# Substitutions in a nanobody against a Clostridium DUF3244 protein

The starting design is a nanobody that sits against a DUF3244 domain-containing protein from Clostridium, meeting its loops with CDR3 and one face of the framework.

Target: MKKFTFALSIILLITFNINKATANAASLPQNFSEGFYTISDLSIMQNVMYNVQNLSPNEVFMIIFDGNKRIQQSIRFEGHSMKYVMRPMKYDYKIIIIGDGSISFSPMNINGR

Starting design: EVQLVESGGGVVQPGRSLRLSCAASGFTISDSNMHWVRQAPGKGLEWIGNIDSSGSTDYNPSLKSLVTISRDDSTNTLYLQMNSLRAEDTAIYYCARIHTIYDDGGNVYWKFESWGKGTLVTVSS

Predicted structure:
């Protein structure tokens, strides 16, 4: 399972890089599958609101813990979900993604230009 | 009209240093909270750090030992000094004017007011 999840992430990164080699790299968020993540692992910024979405067909849960291990937010994503709002993060927060799918992160309020 | 123009990018060998510039017009950078942000291929946006109106700096903990942000108020220019560059530092680097807003619950949000087109840094042997 870890090898499959890791291989899928590598394939997505390669595909993204090939399709975006000359394009505006700021426009396409990365997808993340089941795992345990820090803010740095997700390449997201603190204090920024994000749209989060499950583009895969399978149900996925995301649970966010603050630096004191208290739950800050829990989101159940249906398959091919609508966009949900992730509250602003801090660098000591932790994120758990559970399920056979993946979550994409898109920053809000950055496209104001 | 507000503009931010990044410069100083290019191809650089691993282990070298590079200084990026951000020329601002249409506002005074010393009155603003100015930030550097980057995006590597296949990744999301990564915050590097900021310098506020008092001249105080804060940095992404993972980059803190490698970067320094400064500004020259007389030329209205923001700088990013990067040291010991690695292949993973390959990215488009943006400067941004960001201000802090509070919601009704007292939570802190960053709102991007303006940012530039970016400057590409490629770290390659």
């Amino acid at each position: 399972m870890k090898k499959f999840t890791f291989a899928l992430s590598i394939i997505l990164l390669i595909t993204f890089n090939i399709n975006k080699a000359t394009a505006n790299a700021a426009s396409l968020p990365q997808n993340f599958s089941e795992g345990f993540y820090t803010i740095s692992d997700l390449s997201i910024m603190q204090n920024v609101m994000y749209n989060v979405q499950n583009l895969s067909p399978n149900e996925v849960f995301m649970i966010i813990f603050d630096g004191n291990k208290r739950i800050q937010q829990s989101i159940r994503f249906e398959g091919h979900s609508m966009k949900y709002v992730m509250r602003p993060m801090k660098y000591d927060y932790k994120i758990i993604i559970i399920g056979d799918g993946s979550i994409s992160f898109s920053p809000m309020n950055i496209n104001g230009r | 009209e507000v503009q931010l123009v990044e410069s100083g990018g290019g191809v650089v060998q691993p282990g070298r240093s590079l200084r990026l510039s951000c020329a601002a017009s249409g506002f005074t950078i010393s009155d603003s909270n100015m930030h550097w942000v980057r995006q590597a291929p296949g990744k999301g946006l990564e915050w590097i750090g900021n310098i506020d109106s008092s001249g105080s700096t804060d940095y992404n903990p993972s980059l803190k030992s490698l970067v320094t942000i400064s500004r020259d108020d007389s030329t209205n220019t923001l700088y990013l000094q990067m040291n010991s560059l690695r292949a993973e530092d390959t990215a488009i680097y943006y400067c941004a004017r960001i201000h802090t807003i509070y919601d009704d619950g007292g939570n802190v949000y960053w709102k991007f007011e303006s940012w530039g087109k970016g400057t590409l840094v490629t770290v390659s042997s």

Numbering is sequential along each chain, not by an antibody scheme. Structures and binding changes alike come from a computational assessment of each variant's interface, not from measurement.

In the binder's framework, V37, L45 and W47 gather around target M45, while W47, N60 and P61 meet target Y91, and W115 lies against target I110 and R113. In CDR3, Y109 covers target M49 and P88, W110 runs along target Q46 to V48, and F112 bridges target M45 and I110. Each substitution is made in the parent, the best binder so far.

1. F112L replaces the CDR3 phenylalanine resting on target M45 and I110. The calculation strongly disfavors it, and the parent is kept. No reliable pose emerges, perhaps because leucine, though hydrophobic, cannot supply the ring's broad, flat surface.

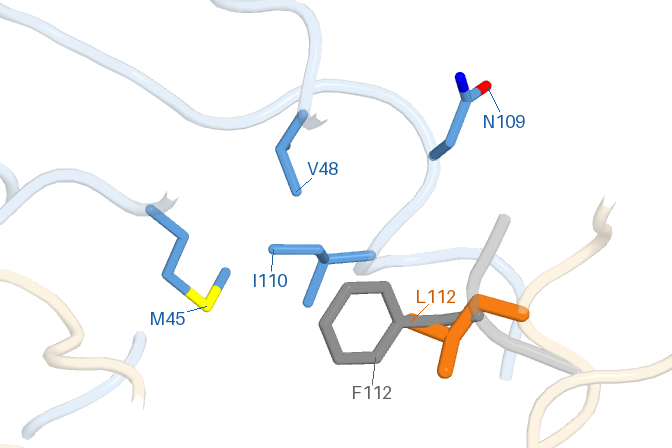
F112L overlaid on the parent's pose, with the old side chain gray, the new one orange, and target M45, V48, N109 and I110 blue. These views use one predicted model apiece and draw its polar contacts as dashes; the text follows the consensus of the predictions, so the two can differ.

2. V108Y changes a CDR3 valine that only grazes target N47 and P88. It is predicted to be advantageous, and this design becomes the parent. The pose shifts, and the tyrosine lies against target N47 and K90, hydrogen-bonding to the latter. Its length and polar tip probably let it engage a polar patch that valine could hardly reach.

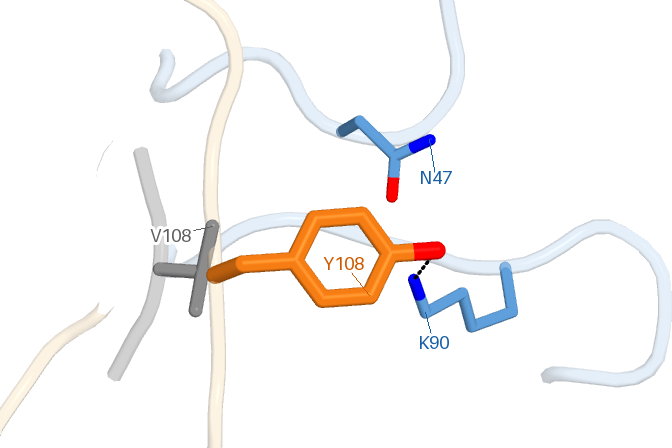
V108Y with target N47 and K90.

3. W110Y alters the CDR3 tryptophan, which in this parent contacts target M45, Q46 and N47 and forms a main-chain hydrogen bond with N47. The substitution is expected to hurt badly. The binder can no longer be placed with confidence, suggesting that a single aromatic ring does not substitute for the larger indole.

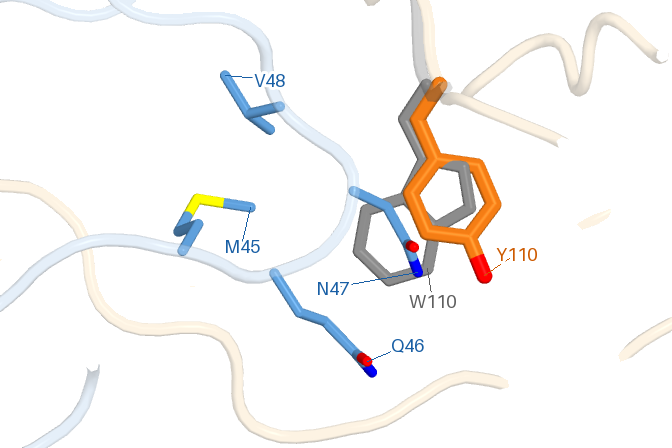
W110Y on the parent's pose, beside target M45, Q46, N47 and V48.

4. W110T puts a short, branched residue in place of the same tryptophan along target M45 to N47. The predicted damage is severe, with no dependable pose. Threonine has the backbone atoms for the hydrogen bond to target N47, but the indole's packing may be what holds them in register.

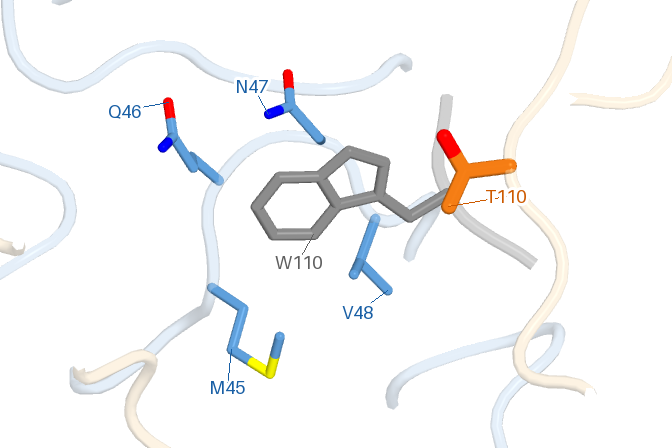
W110T on the parent's pose, with target M45 through V48.

5. Y108P exchanges the tyrosine that contacts target N47 and K90 for proline. This design is heavily disfavored, and its placement is uncertain. Proline cannot reproduce the tyrosine's hydrogen bond, and it also restricts the backbone, which could distort the neighboring stretch of CDR3.

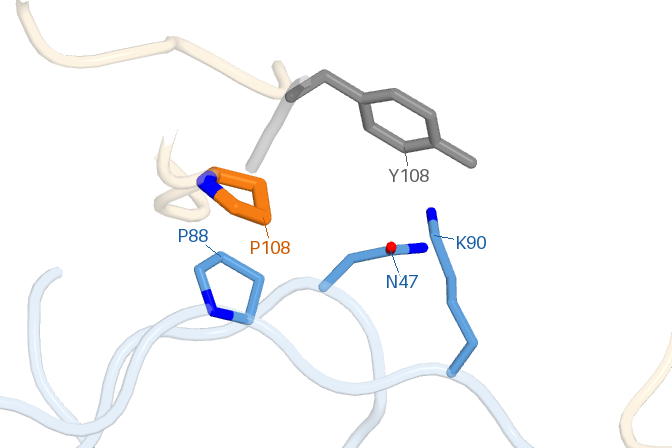
Y108P overlaid on the parent, near target N47, P88 and K90.

6. F112W enlarges the ring that lies on target M45 and I110, at a position whose backbone now pairs with target N109. The calculation goes strongly against it and finds no convincing pose. Taken with leucine, this suggests a site sensitive to shape, where an indole may be too bulky.

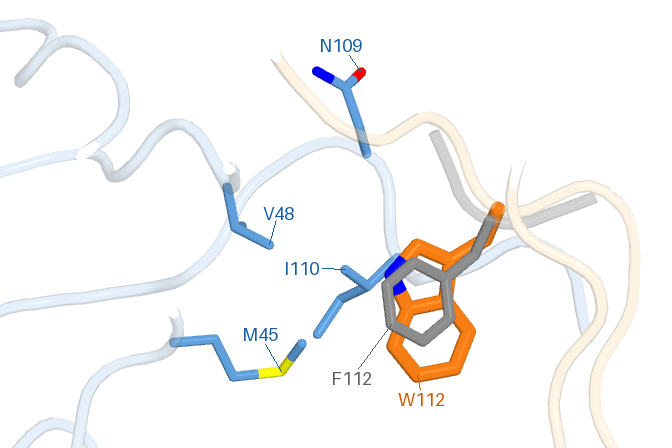
F112W on the parent's pose, among target M45, V48, N109 and I110.

7. F112M offers target M45 and I110 a flexible, sulfur-containing chain instead of the phenyl ring. It is predicted to be very damaging, leaving the complex poorly defined. Methionine has the reach and the hydrophobicity, so the missing ingredient is plausibly a rigid, planar face.

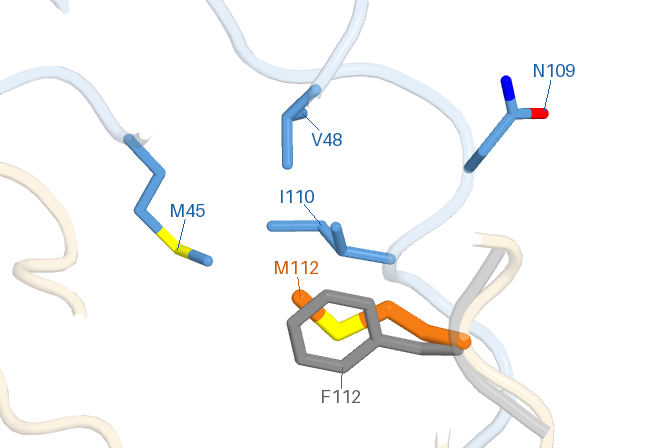
F112M overlaid on the parent, with target M45, V48, N109 and I110.

8. W110S trades the indole lying along target M45, Q46 and N47 for a small hydroxyl side chain. A large loss of binding is expected, and no settled pose is found. As with threonine, most of the packing surface is gone, which is the likely cause.

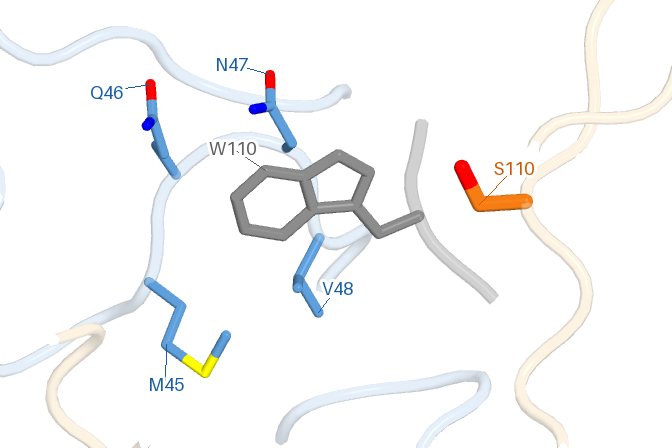
W110S on the parent's pose, alongside target M45 through V48.

9. E113N shortens and neutralizes a CDR3 glutamate that just brushes target G112. It is strongly disfavored by the calculation, with no trustworthy pose. So slight a contact does not explain the result, although the charge or an influence on loop conformation might.

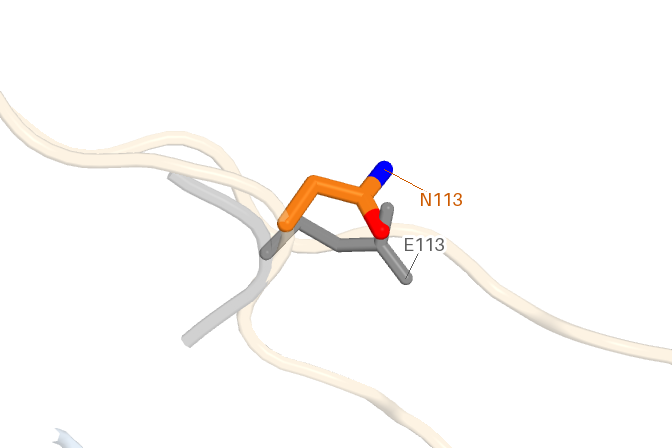
E113N on the parent's pose, with no target residue near enough to draw.

10. Y109S substitutes serine for the CDR3 tyrosine covering target M49 and P88. This is expected to hurt considerably, and the binder finds no clear position. Methionine and proline both make good partners for an aromatic ring, and serine is probably too small to cover them.

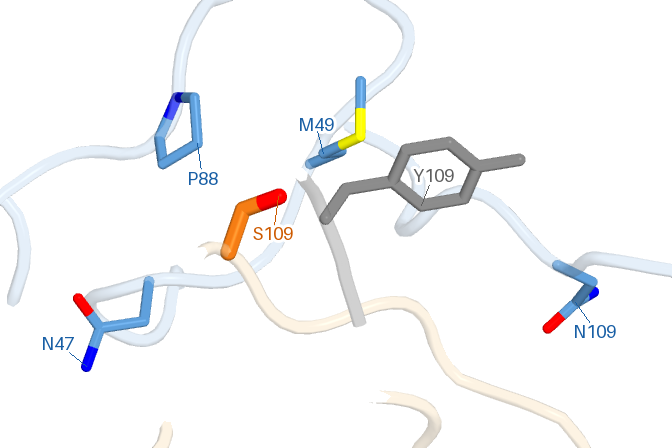
Y109S with target N47, M49, P88 and N109.

11. W110N places an amide where the tryptophan meets target M45, Q46 and N47. The prediction is far worse than for the parent, with the pose unresolved. Although two of those target residues carry amides themselves, matching their polarity apparently cannot replace a broad ring lying across them.

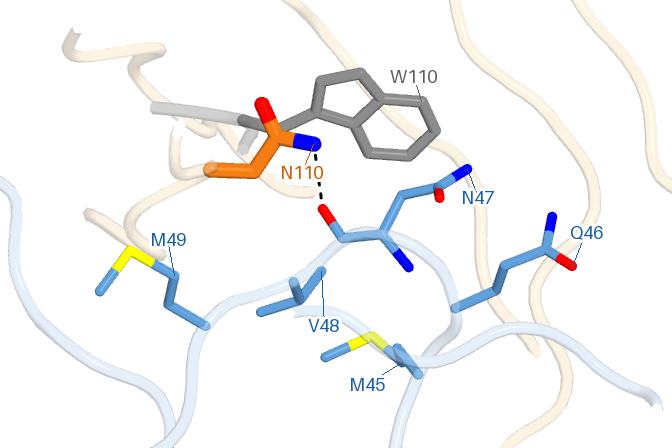
W110N with target M45 through M49.

12. K111L makes a hydrophobic residue of a CDR3 lysine in marginal contact with target N109. The calculation disfavors it by a wide margin. In a shifted pose, the leucine packs against target M49, M108, N109 and I110. Binder H99 gains contact with target I110, while binder F112 reaches target V48 and forms a main-chain hydrogen bond with target I110. However, binder W47 leaves target Q46 and Y91, and binder N60 loses its hydrogen bond to that tyrosine. The added CDR3 packing seems to come at the expense of more valuable framework contacts.

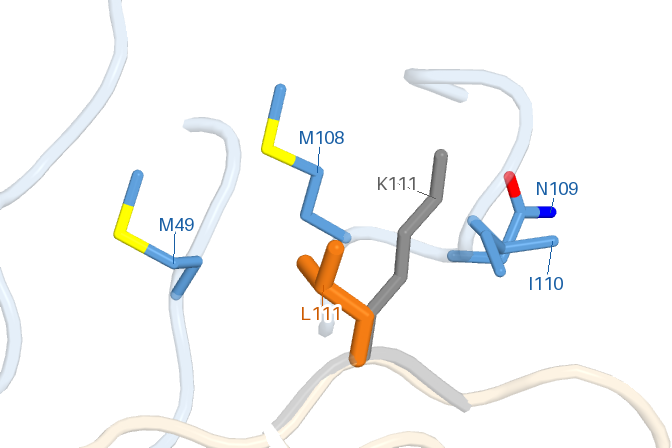
K111L with the parent laid onto the new pose, showing target M49, M108, N109 and I110.

13. E113H installs an imidazole in place of the glutamate that skims target G112. It is predicted to be highly damaging and yields no reliable complex. The contacts again offer no explanation, but both histidine and asparagine remove a negative charge, which may matter here.

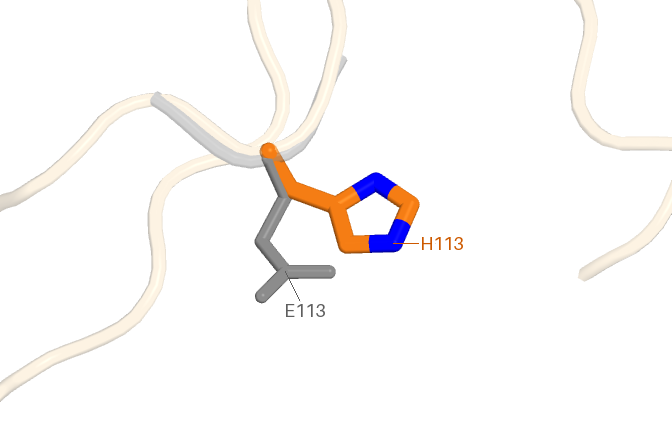
E113H overlaid on the parent, with no target residue within drawing range.

14. W110M sets a long, nonpolar chain where the indole contacts target M45 to N47. Predicted binding falls sharply, and the pose is left in doubt. With aromatic, polar and now hydrophobic replacements all disfavored, the site appears to depend on tryptophan's particular size and shape.

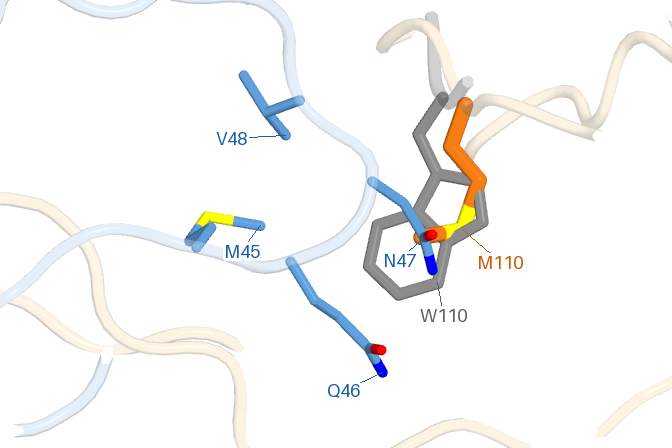
W110M on the parent's pose, next to target M45 through V48.

15. Y108H swaps the tyrosine against target N47 and K90 for a smaller polar ring. The calculation strongly disfavors this design and cannot place it securely. Histidine may fall short of target K90, but that is unlikely to be the whole reason, since the starting valine supports a pose without that hydrogen bond.

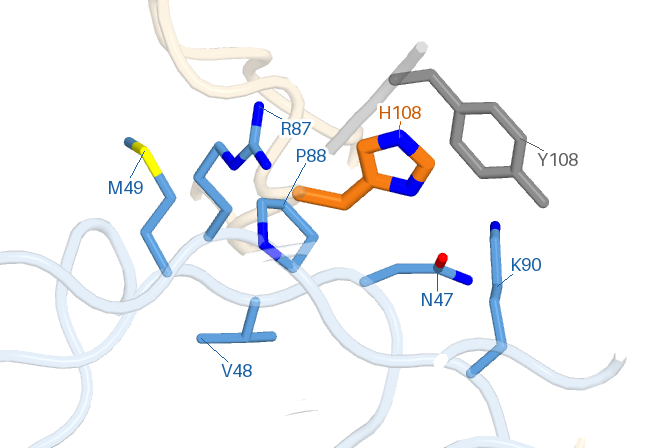
Y108H on the parent's pose, with target residues including N47, P88 and K90.

16. Y109F removes the hydroxyl from the ring resting on target M49 and P88. It is expected to hurt greatly, and no firm pose results. The parent's packing does not account for this, because the ring is retained. Serine and phenylalanine both lack a hydroxyl at tyrosine's full reach, so that group may have a role the contacts do not reveal.

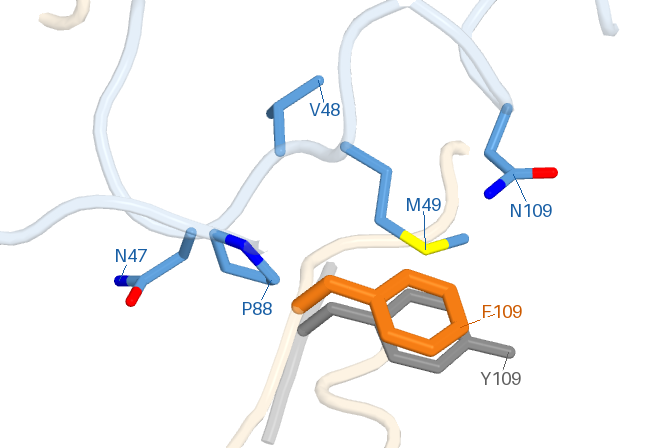
Y109F overlaid on the parent, near target N47, V48, M49, P88 and N109.

17. I98A trims an isoleucine at the base of CDR3 that has no consistent contact with the target. The calculation strongly favors it, and this design becomes the parent. The alanine makes no steady contact either, but the pose shifts. Binder L45 now lies against target R113, and binder E113 gains a backbone hydrogen bond to target N111, while binder W110 and F112 come away from target M45. The effect is presumably indirect, with the smaller side chain letting CDR3 settle differently against the target's C-terminal stretch.

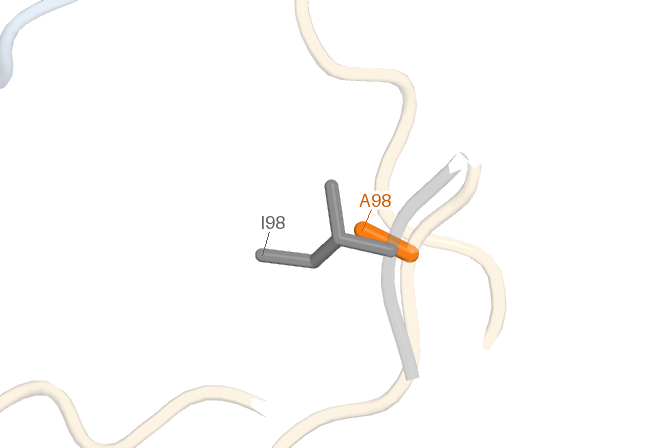
I98A, with no target residue close enough to show.

The best design overall carries V108Y+I98A. It is predicted to bind far better than the starting design, with moderate confidence in the modelled interface.

Final design: EVQLVESGGGVVQPGRSLRLSCAASGFTISDSNMHWVRQAPGKGLEWIGNIDSSGSTDYNPSLKSLVTISRDDSTNTLYLQMNSLRAEDTAIYYCARAHTIYDDGGNYYWKFESWGKGTLVTVSS

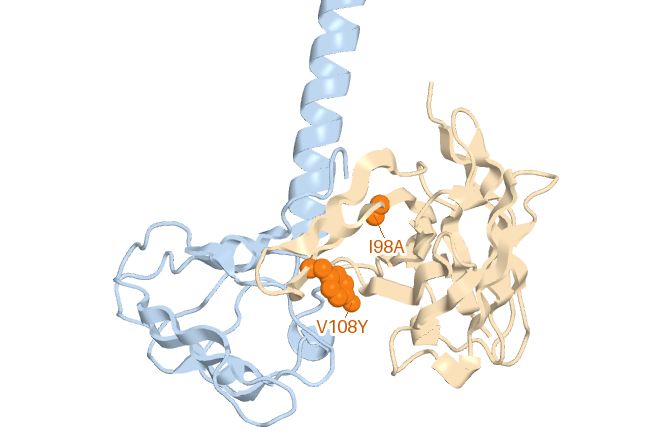
The final complex, with the target pale blue, the binder pale orange and the V108Y+I98A side chains as orange spheres.

For this target, the predictions favor an aromatic CDR3 laid against two loop segments. They prefer tyrosine at binder 108 to reach target N47 and K90, tyrosine at 109 over target M49 and P88, tryptophan at 110 along target Q46 and N47, and phenylalanine at 112 on target I110. Main-chain hydrogen bonds tie binder W110 to target N47 and binder F112 to target N109. At the base of the loop, alanine is preferred to isoleucine at binder 98.

The framework carries the rest of the modelled interface, although none of its positions is varied here. Binder V37, L45 and W47 provide a hydrophobic seat for target M45, and binder W47, N60 and P61 hold target Y91. Binder L45, Y94 and W115 surround target R113, and binder Q39 hydrogen-bonds to the backbone of target A26.

The predictions argue against replacing the CDR3 aromatics, even with close relatives, and against treating binder K111 and E113 as free positions because their side chains touch so little. They also suggest avoiding extra hydrophobic contact that draws the framework away from target Y91.